# Antibody mutations against a mycobacterial DUF732 protein

The target is a DUF732 domain-containing protein from the Mycobacterium ulcerans group, possibly a single domain of it.

Target sequence: MPTHDAFLVALGKAGITYPDAARAIAAAKWICQQVNNGTQTVDVVKQVQSSNSGLQEDGAAKFTAIAANAYCPAILSGHGANPPG

Starting antibody Fv, with each chain numbered sequentially: VH: EVQLQESGPSLVKPSQTLSLTCSVTGDSVTSNSWSWIRKFPGNKLEYMGYISSGGGTNYHPSLKSRISITRDTSKNQYYLQLNSVTTEDTATYYCARSNLDYWGQGTSVTVSS VL: DIVLTQSPATLSVTPGDSVSLSCRASQSVEVDLHWYQQKSHESPRLLIKYILVRQSGIPSRFSGSGSGTDFTLSINSVETEDFGMYFCQQSEELPSTFGGGTKLEIK

Predicted starting complex, target first:
């Protein structure tokens, strides 16, 4: 699947709602930038939650993981956590 | 602060029914899903099942014929009933919020003649 | 049922060492992989949820990584309070299942 479609399918499977696909994708790319920049995941999740009043903490945490898996999977690998290329 | 506390007998005879109570404070049994987990001798953990915020239940397939999870919203408690126990049901039983972020302290149950 | 296989079964280390604990799933669990610590005579404690999200109050020396079927809990500079059992758990498919655990013990 294309990355955007796989991401949105994963959100749907998780029962995570979003206002529209473009906003969800933008948030996911922002998450990947934060993780790549060394921001701690607990702080990224707090920011996701504060920016999306309909998400509880657990939903924000799952959103963060789905986003990282779709847009920065090298970070999730842990063994080669350097950015690709 | 969410707190959970298990209570019930520590000794049950084979073929009888094990009944445990989880008392919840700091959250409502209707605001979350609530689970029972057990730990066997030898450190093996088993997720037994849960009751959802709406009252629906889900059970481990191997237990489905003899397990029941219920709740009493007025007491803010939920319950485990496990029928027809054998010595293989000897374990420490935990109640926990379903995302497993809060656990009770556990209660040891021995099934023995 | 999804089987989670943890390795090694026992890991003997000196405080200050950095370690990695492995959890492998028999099929993809997507992001629904969580890590717990259980010390003697205590209840399990959630450390990491959804592969990488550290719970509030958990020290930053704990981190999680992996995807799909291959997951790692890393402890950078083990401290004496870290010794005990570590379990992974999947919540992707019912029944939810746990790994067999890794015992982290002092060398």
């Amino acid at each position: 699947m294309p990355t955007h479609d796989a991401f949105l399918v994963a959100l749907g499977k998780a029962g995570i709602t979003y206002p529209d696909a473009a906003r969800a994708i933008a948030a996911a790319k922002w998450i990947c930038q934060q993780v790549n920049n060394g921001t701690q995941t607990v702080d990224v999740v707090k920011q996701v939650q504060s920016s999306n009043s309909g998400l509880q903490e657990d939903g924000a945490a799952k959103f963060t993981a789905i986003a990282a898996n779709a847009y920065c999977p090298a970070i999730l690998s842990g063994h080669g956590a350097n950015p690709p290329g | 602060e969410v707190q959970l506390q298990e209570s019930g007998p520590s000794l049950v005879k084979p073929s009888q029914t094990l009944s445990l109570t989880c008392s919840v404070t700091g959250d409502s049994v209707t605001s979350n899903s609530w689970s029972w987990i057990r730990k066997f001798p030898g450190n093996k953990l088993e997720y037994m099942g849960y009751i959802s915020s709406g009252g629906g239940t889900n059970y481990h397939p191997s237990l489905k014929s003899r397990i029941s999870i219920t709740r009493d919203t007025s007491k803010n408690q939920y319950y485990l009933q496990l029928n027809s126990v054998t010595t293989e049901d000897t374990a420490t039983y935990y109640c926990a919020r379903s995302n497993l972020d809060y656990w009770g302290q556990g209660t040891s149950v021995t099934v023995s003649s | 049922d999804i089987v989670l296989t943890q390795s090694p079964a026992t890991l003997s280390v000196t405080p200050g060492d950095s370690v990695s604990l492995s959890c492998r799933a028999s099929q993809s669990v997507e992001v629904d992989l969580h890590w717990y610590q259980q010390k003697s005579h205590e209840s399990p404690r959630l450390l990491i949820k959804y592969i990488l999200v550290r719970q509030s109050g958990i020290p930053s020396r704990f981190s999680g990584s992996g995807s799909g079927t291959d997951f790692t809990l890393s402890i950078n500079s083990v401290e004496t309070e870290d010794f005990g059992m570590y379990f992974c758990q999947q919540s992707e498919e019912l029944p939810s299942t746990f790994g067999g655990g890794t015992k982290l013990e002092i060398k």

All structures and binding effects here are computed, and only experiments could confirm them.

## 1. Light Asp32Glu

Here is the prediction for light Asp32Glu in CDR-L1: binding is down relative to the starting design, our first reference. Both acids form a salt bridge with target Lys62, but neighboring light Val31 loses contact with target Lys62 and Asn69. The longer side chain may fit less comfortably, though the contacts don't settle the cause.

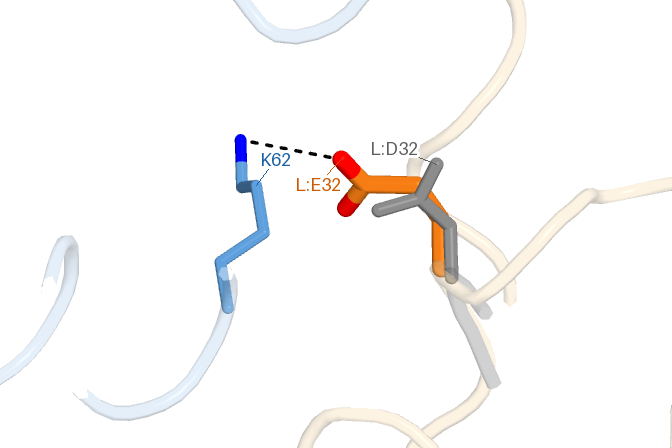
Light Asp32Glu beside target Lys62, with the old side chain gray, the new one orange and target residues blue. Each close-up shows one of several predicted models, with close polar atoms joined by dashes; only those that persist from model to model count as bonds in the text.

## 2. Light Leu52Tyr + Val53Arg

The predicted effect of light Leu52Tyr + Val53Arg is severely detrimental. In the reference, these CDR-L2 residues cover a largely nonpolar patch: Leu52 meets target Thr41, Ala65 and Leu76, and Val53 meets target Val45 and Ala61. The variant cannot be placed reliably. Larger, more polar side chains may suit this surface poorly, but either mutation could be responsible.

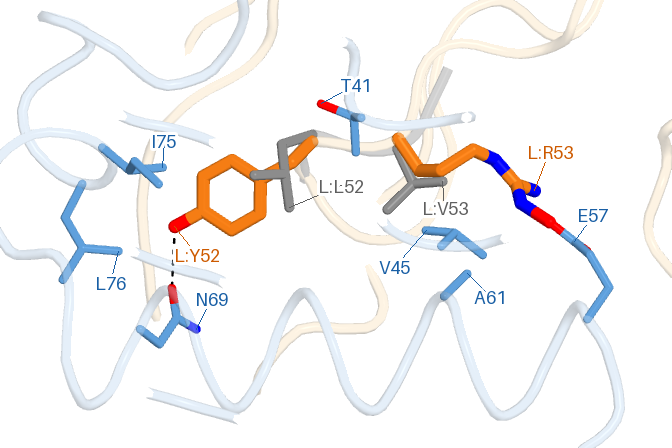
Light Leu52Tyr + Val53Arg with target Thr41, Val45, Ala61 and Leu76.

## 3. Light Tyr50Phe

With light Tyr50Phe, the antibody is expected to bind much less tightly. The CDR-L2 ring still lies against target Asp58, Ala61 and Lys62, but without the hydroxyl there is no hydrogen bond to Asp58. Light Lys49 also loses its salt bridge to target Glu57. I infer that the hydroxyl helps anchor the loop on this acidic stretch.

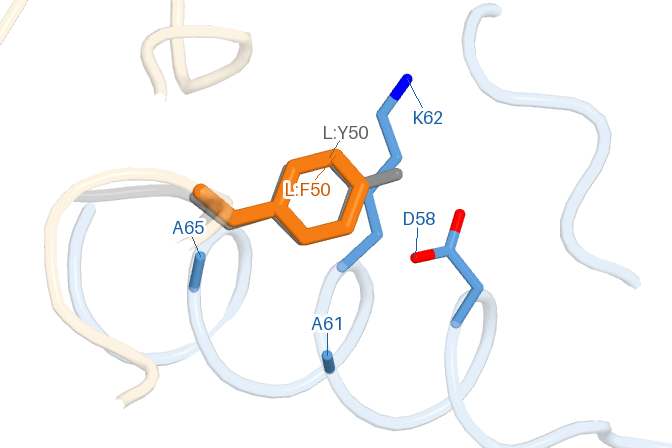
Light Tyr50Phe with target Asp58, Ala61, Lys62 and Ala65.

## 4. Light Tyr50Phe + Ile51Tyr

Once light Tyr50Phe + Ile51Tyr is made, the modelled interaction is undermined. The same bonds to target Asp58 and Glu57 disappear. Light Tyr51 gives up isoleucine's contact with target Leu76 and instead rests against target Ala65 and Asn69, hydrogen bonding to their backbone. Light Leu52 loses target Ala65 and Leu76. The drop is smaller than with Tyr50Phe alone, so Tyr51 may partly compensate.

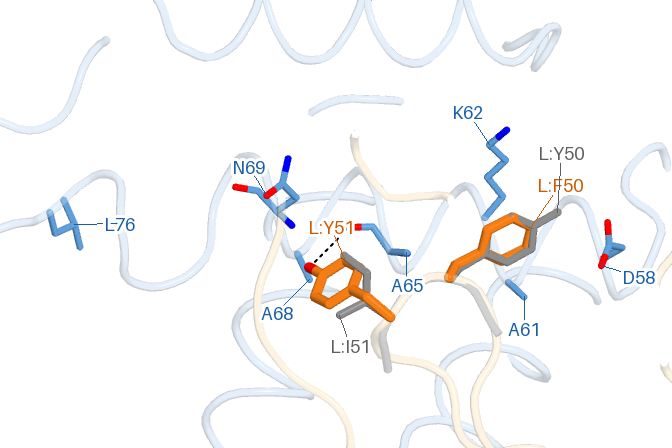
Light Tyr50Phe + Ile51Tyr with target Asp58, Ala65, Asn69 and Leu76.

## 5. Heavy Gly54Ser + light Leu52Ala

Once heavy Gly54Ser + light Leu52Ala is introduced, the predicted interaction weakens sharply. Heavy position 54, in CDR-H2, has no lasting target contact either way. Light Ala52 only grazes target Thr41 and Leu76, and leucine's backbone hydrogen bond to Thr41 is gone.

Light Tyr50 picks up target Ala65, but the light Lys49 bridge to target Glu57 and the light Val53 contact with target Val45 vanish. Lost hydrophobic bulk is the likelier cause, although neither mutation is tested alone.

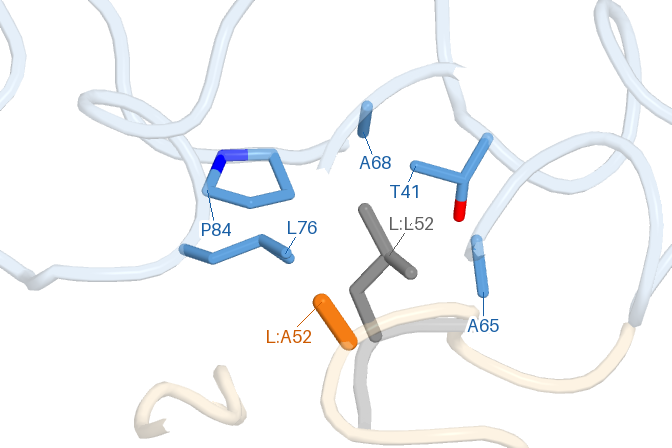
Light Leu52Ala with target Thr41, Ala65 and Leu76.

## 6. Light Tyr50Gly

The computed call for light Tyr50Gly is that binding is far down. Glycine removes both the hydroxyl that bonds to target Asp58 and the ring that covers target Ala61 and Lys62, and it makes the backbone more flexible. No dependable binding geometry emerges, which fits a role for tyrosine as an anchor.

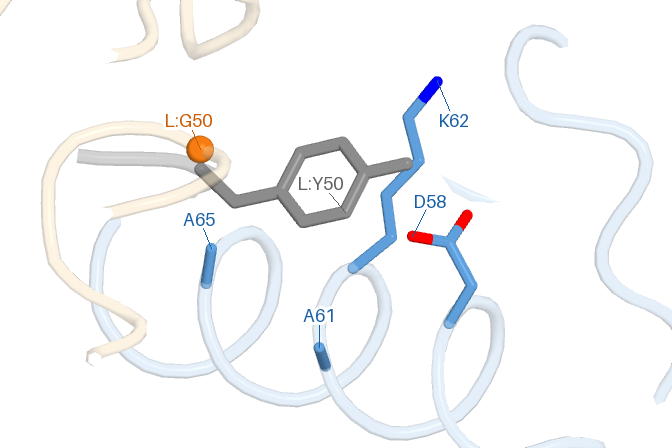
Light Tyr50Gly laid onto the reference pose, with target Asp58, Ala61 and Lys62.

## 7. Light Asp32Ala

The predicted effect of light Asp32Ala is about neutral, and the reference stays. Alanine gives up the salt bridge to target Lys62 and makes no steady contact of its own. That bridge apparently adds little, as often happens when charges are also well solvated by water. Light Val31 loses the same contacts as in variant 1, so that loss alone cannot explain the glutamate penalty.

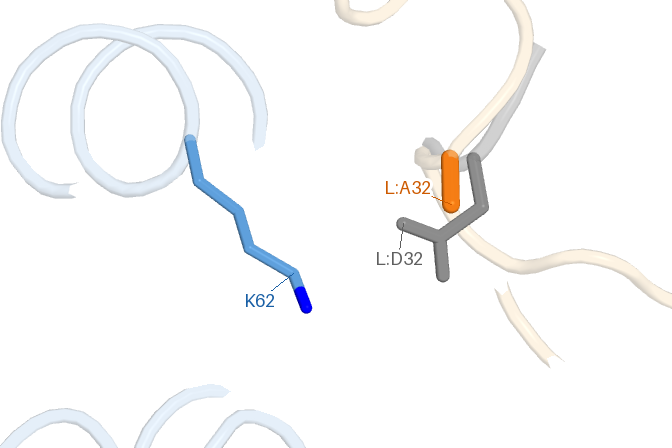
Light Asp32Ala beside target Lys62.

## 8. Light Ile51Glu + Leu52Glu

With light Ile51Glu + Leu52Glu, the antibody is expected to bind far less tightly. Both original side chains touch target Leu76, and Leu52 also reaches target Thr41 and Ala65. The variant's position on the target is uncertain. Burying carboxylates against this greasy patch would probably cost hydration with little in return.

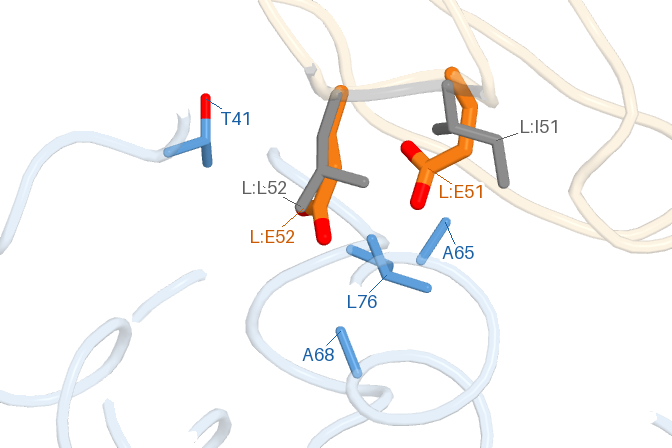
Light Ile51Glu + Leu52Glu laid onto the reference pose, with target Thr41, Ala65 and Leu76.

## 9. Light Arg54Ser

Once light Arg54Ser is made, the predicted interaction is strengthened, and this variant becomes the reference. At this CDR-L2 position, arginine's hydrogen bond to target Gln40 gives way to a backbone hydrogen bond with target Thr41. A small side chain may let the loop settle better here. The gain comes despite light Glu92 losing its salt bridge to target Lys13.

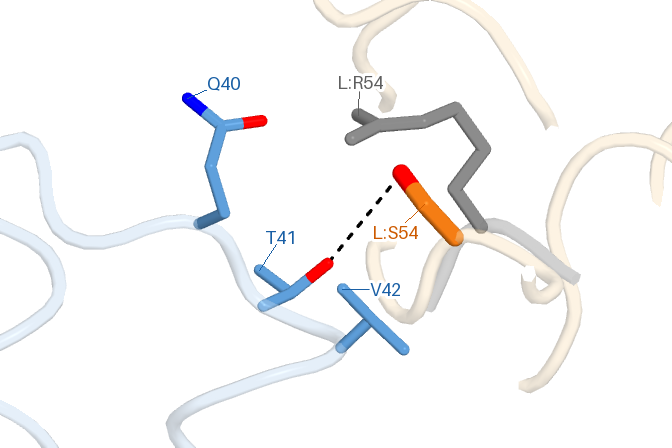
Light Arg54Ser with target Gln40, Thr41 and Val42.

## 10. Light Tyr50Asp + Ser54Arg

Once light Tyr50Asp + Ser54Arg is introduced, the computed interaction weakens greatly, with no trustworthy arrangement of the complex. Restoring arginine undoes the previous gain, but the starting design had a defined interface with it. Suspicion therefore falls mainly on light Asp50, which removes the ring and would put a negative charge near target Asp58.

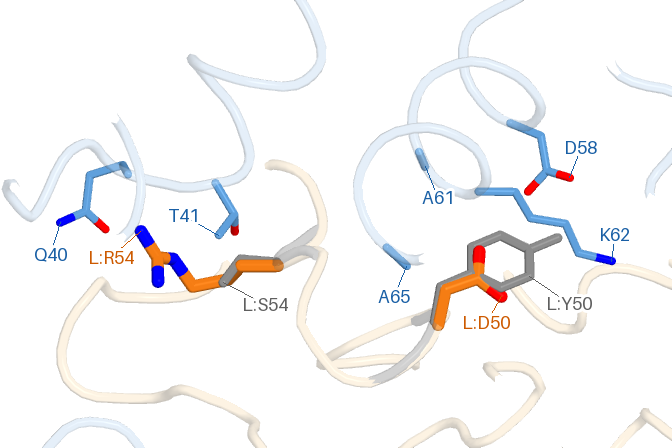
Light Tyr50Asp + Ser54Arg laid onto the reference pose, with target Gln40, Thr41, Asp58 and Lys62.

## 11. Light Glu30Leu + Tyr50Ser

For light Glu30Leu + Tyr50Ser, the prediction is that binding is steeply down. Leucine cannot replace the CDR-L1 glutamate's salt bridge with target Lys13. Serine has a hydroxyl, but is probably too short to reach target Asp58 as tyrosine does. The model finds no convincing placement, and the two effects cannot be separated.

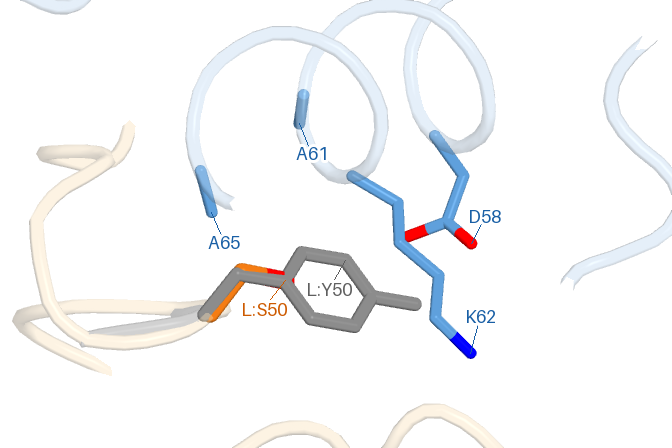
Light Tyr50Ser laid onto the reference pose, with target Asp58, Ala61 and Lys62.

## 12. Heavy Asn99Thr + light Leu52Phe

The predicted effect of heavy Asn99Thr + light Leu52Phe is favorable, and both mutations enter the reference. In CDR-H3, threonine sits against target Asp58, which asparagine only brushed. Light Leu52 touched target Thr41 and Ala65. Phenylalanine drops the backbone hydrogen bond to Thr41 but extends its reach to target Val35, Thr64, Ala68, Ile75 and Leu76.

Light Ile51 regains target Leu76 and light Glu92 regains target Lys13, while light Val53 loses target Val45. Better filling of a hydrophobic pocket is an attractive explanation, but the credit belongs to the pair.

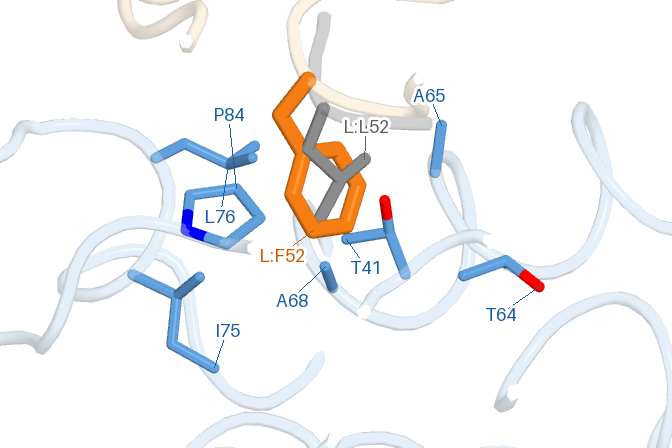
Light Leu52Phe with target Thr41, Thr64, Ala65, Ala68, Ile75 and Leu76.

## 13. Light Val31Tyr + Tyr50Gln

With light Val31Tyr + Tyr50Gln, the antibody is expected to bind much more weakly. In the reference, Val31 nestles against target Ala65, Ile66 and Asn69, while Tyr50 covers the same helix from Asp58 to Ala65. The variant has no well-defined pose. A ring at 31 might crowd the helix, and flexible glutamine is probably a poor substitute for the ring at 50.

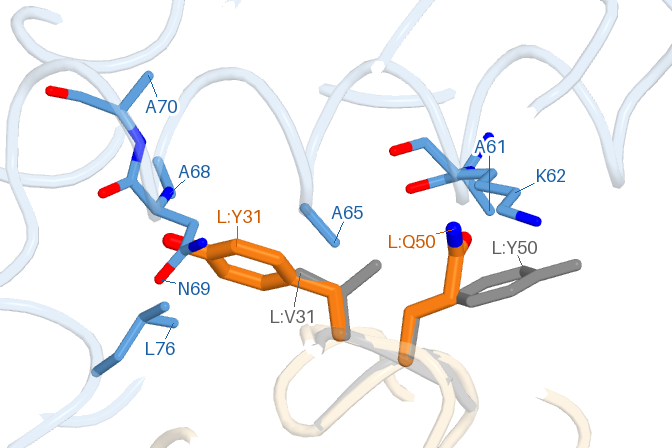
Light Val31Tyr + Tyr50Gln laid onto the reference pose, with target Ala61, Lys62, Ala65 and Asn69.

## 14. Light Val31Thr + Tyr50Gln

Once light Val31Thr + Tyr50Gln is made, the modelled interaction is badly undermined, and the placement is again unreliable. Threonine is about valine's size, though more polar, so crowding of target Ala65 and Ile66 is unlikely. The shared loss of light Tyr50 could account for both variants, leaving the preferences of position 31 open.

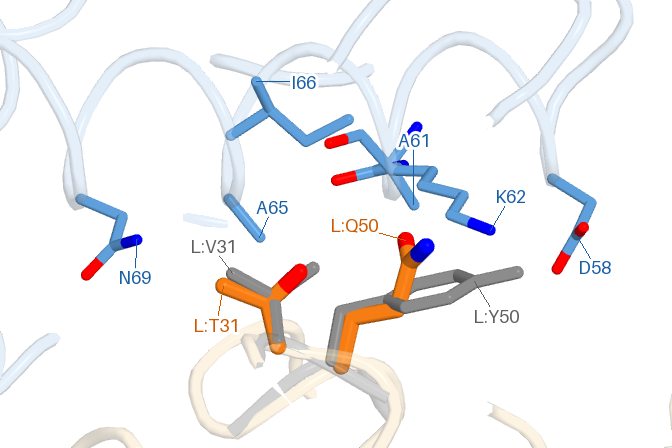
Light Val31Thr + Tyr50Gln laid onto the reference pose, with target Asp58, Ala65, Ile66 and Asn69.

## 15. Light Lys49Tyr

Once light Lys49Tyr is introduced, the predicted interaction weakens drastically. This framework lysine forms salt bridges with target Glu57 and Asp58, which neutral tyrosine cannot do. The antibody adopts a different pose, with the new ring against target Trp30. The positive charge seems to help hold the antibody in register.

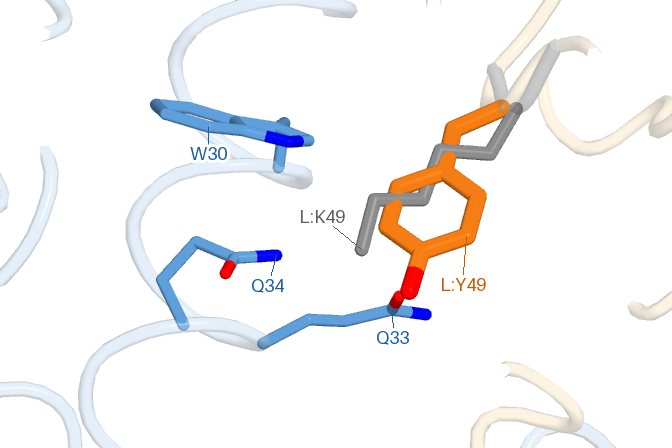
Light Lys49Tyr with the old binder laid onto the new pose, showing target Trp30, Gln33 and Gln34.

## 16. Light Lys49Trp + Phe52Ile

The computed call for light Lys49Trp + Phe52Ile is that binding is far down. Tryptophan lies over target Glu57, Asp58 and Ala61 without pairing with the charges. Isoleucine restores the backbone hydrogen bond to target Thr41, but of phenylalanine's broad nonpolar footprint it keeps only Leu76.

Light Val53 recovers target Val45, while light Val31, Tyr50 and Ile51 lose target Asn69, Ala65 and Leu76, respectively. Both the missing charge and the emptier pocket could contribute.

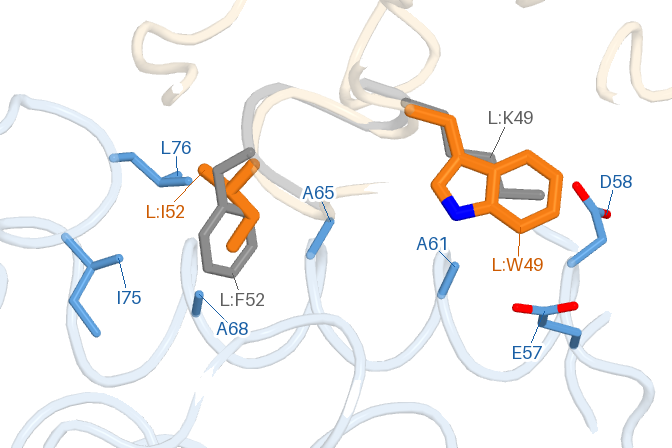
Light Lys49Trp + Phe52Ile with target Glu57, Asp58, Ala61 and Leu76.

## 17. Light Leu94Glu

The predicted effect of light Leu94Glu is favorable, so it joins the reference. Neither residue at this CDR-L3 position contacts the target consistently, and the contacts don't explain the gain. An indirect effect on loop shape or electrostatics is possible, but speculative.

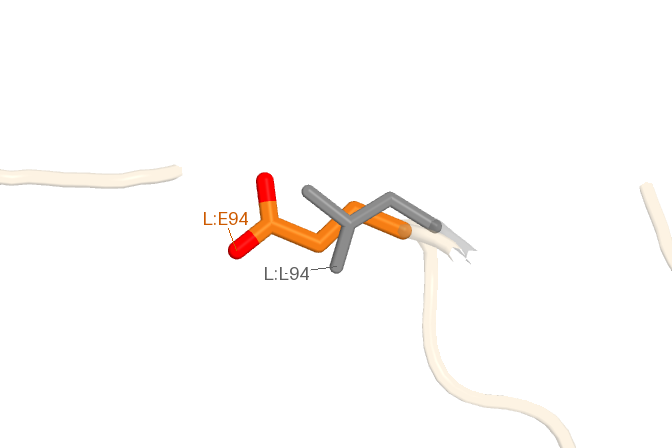
Light Leu94Glu, with no target residue near enough to draw.

## 18. Light Phe52Tyr

With light Phe52Tyr, the antibody is expected to bind far less tightly. Tyrosine stays against target Ala65, Ala68 and Leu76 and makes a backbone hydrogen bond to Thr41, but loses Thr64 and Ile75. Heavy Thr99 leaves target Asp58 and light Ile51 leaves target Leu76, although light Val53 regains target Val45. Only a hydroxyl is added, suggesting that the pocket lacks room or a polar partner for it.

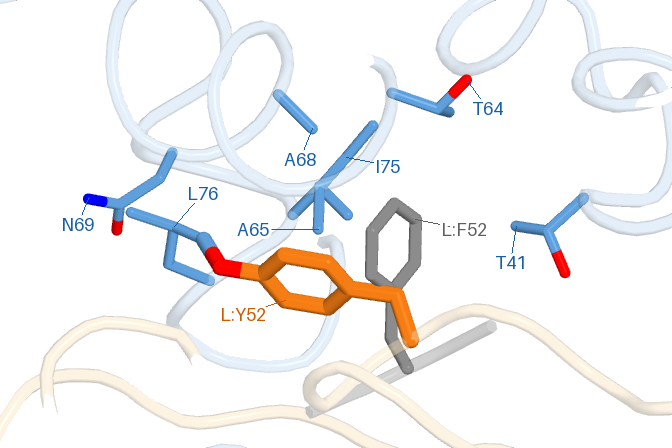
Light Phe52Tyr with target Thr41, Thr64, Ala65, Ala68, Ile75 and Leu76.

## The final design and what the target wants

The best design is variant 17, carrying heavy Asn99Thr + light Leu52Phe + light Arg54Ser + light Leu94Glu. It is predicted to bind far better than the starting antibody, with a confidently modelled interface.

Final sequence: VH: EVQLQESGPSLVKPSQTLSLTCSVTGDSVTSNSWSWIRKFPGNKLEYMGYISSGGGTNYHPSLKSRISITRDTSKNQYYLQLNSVTTEDTATYYCARSTLDYWGQGTSVTVSS VL: DIVLTQSPATLSVTPGDSVSLSCRASQSVEVDLHWYQQKSHESPRLLIKYIFVSQSGIPSRFSGSGSGTDFTLSINSVETEDFGMYFCQQSEEEPSTFGGGTKLEIK

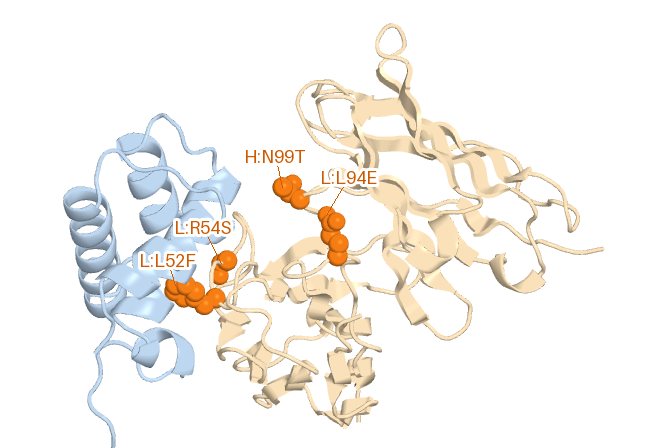
The final complex, with the target pale blue, the antibody pale orange and side chains that differ from the start as orange spheres.

The predictions favor an interface centered on light CDR-L2. Facing target Glu57 and Asp58, they call for a positive charge at light 49 and tyrosine, with both ring and hydroxyl, at light 50. At light 52 they favor a sizeable nonpolar side chain for the pocket around target Thr64, Ala65, Ala68, Ile75 and Leu76. Phenylalanine is the best supported, though it arrived together with heavy Thr99.

Around that core, small serine is preferred to arginine at light 54, and glutamate to leucine at light 94 for reasons unknown. Light Val31 and Ile51 supply nonpolar contacts, and light Glu30 and Glu92 pair with target Lys13, but how much each matters is unresolved. The salt bridge at light 32 appears dispensable.

On these predictions, avoid aromatics in place of light Lys49, replacements for light Tyr50, small or polar side chains at light 52, and lengthening light Asp32 to glutamate.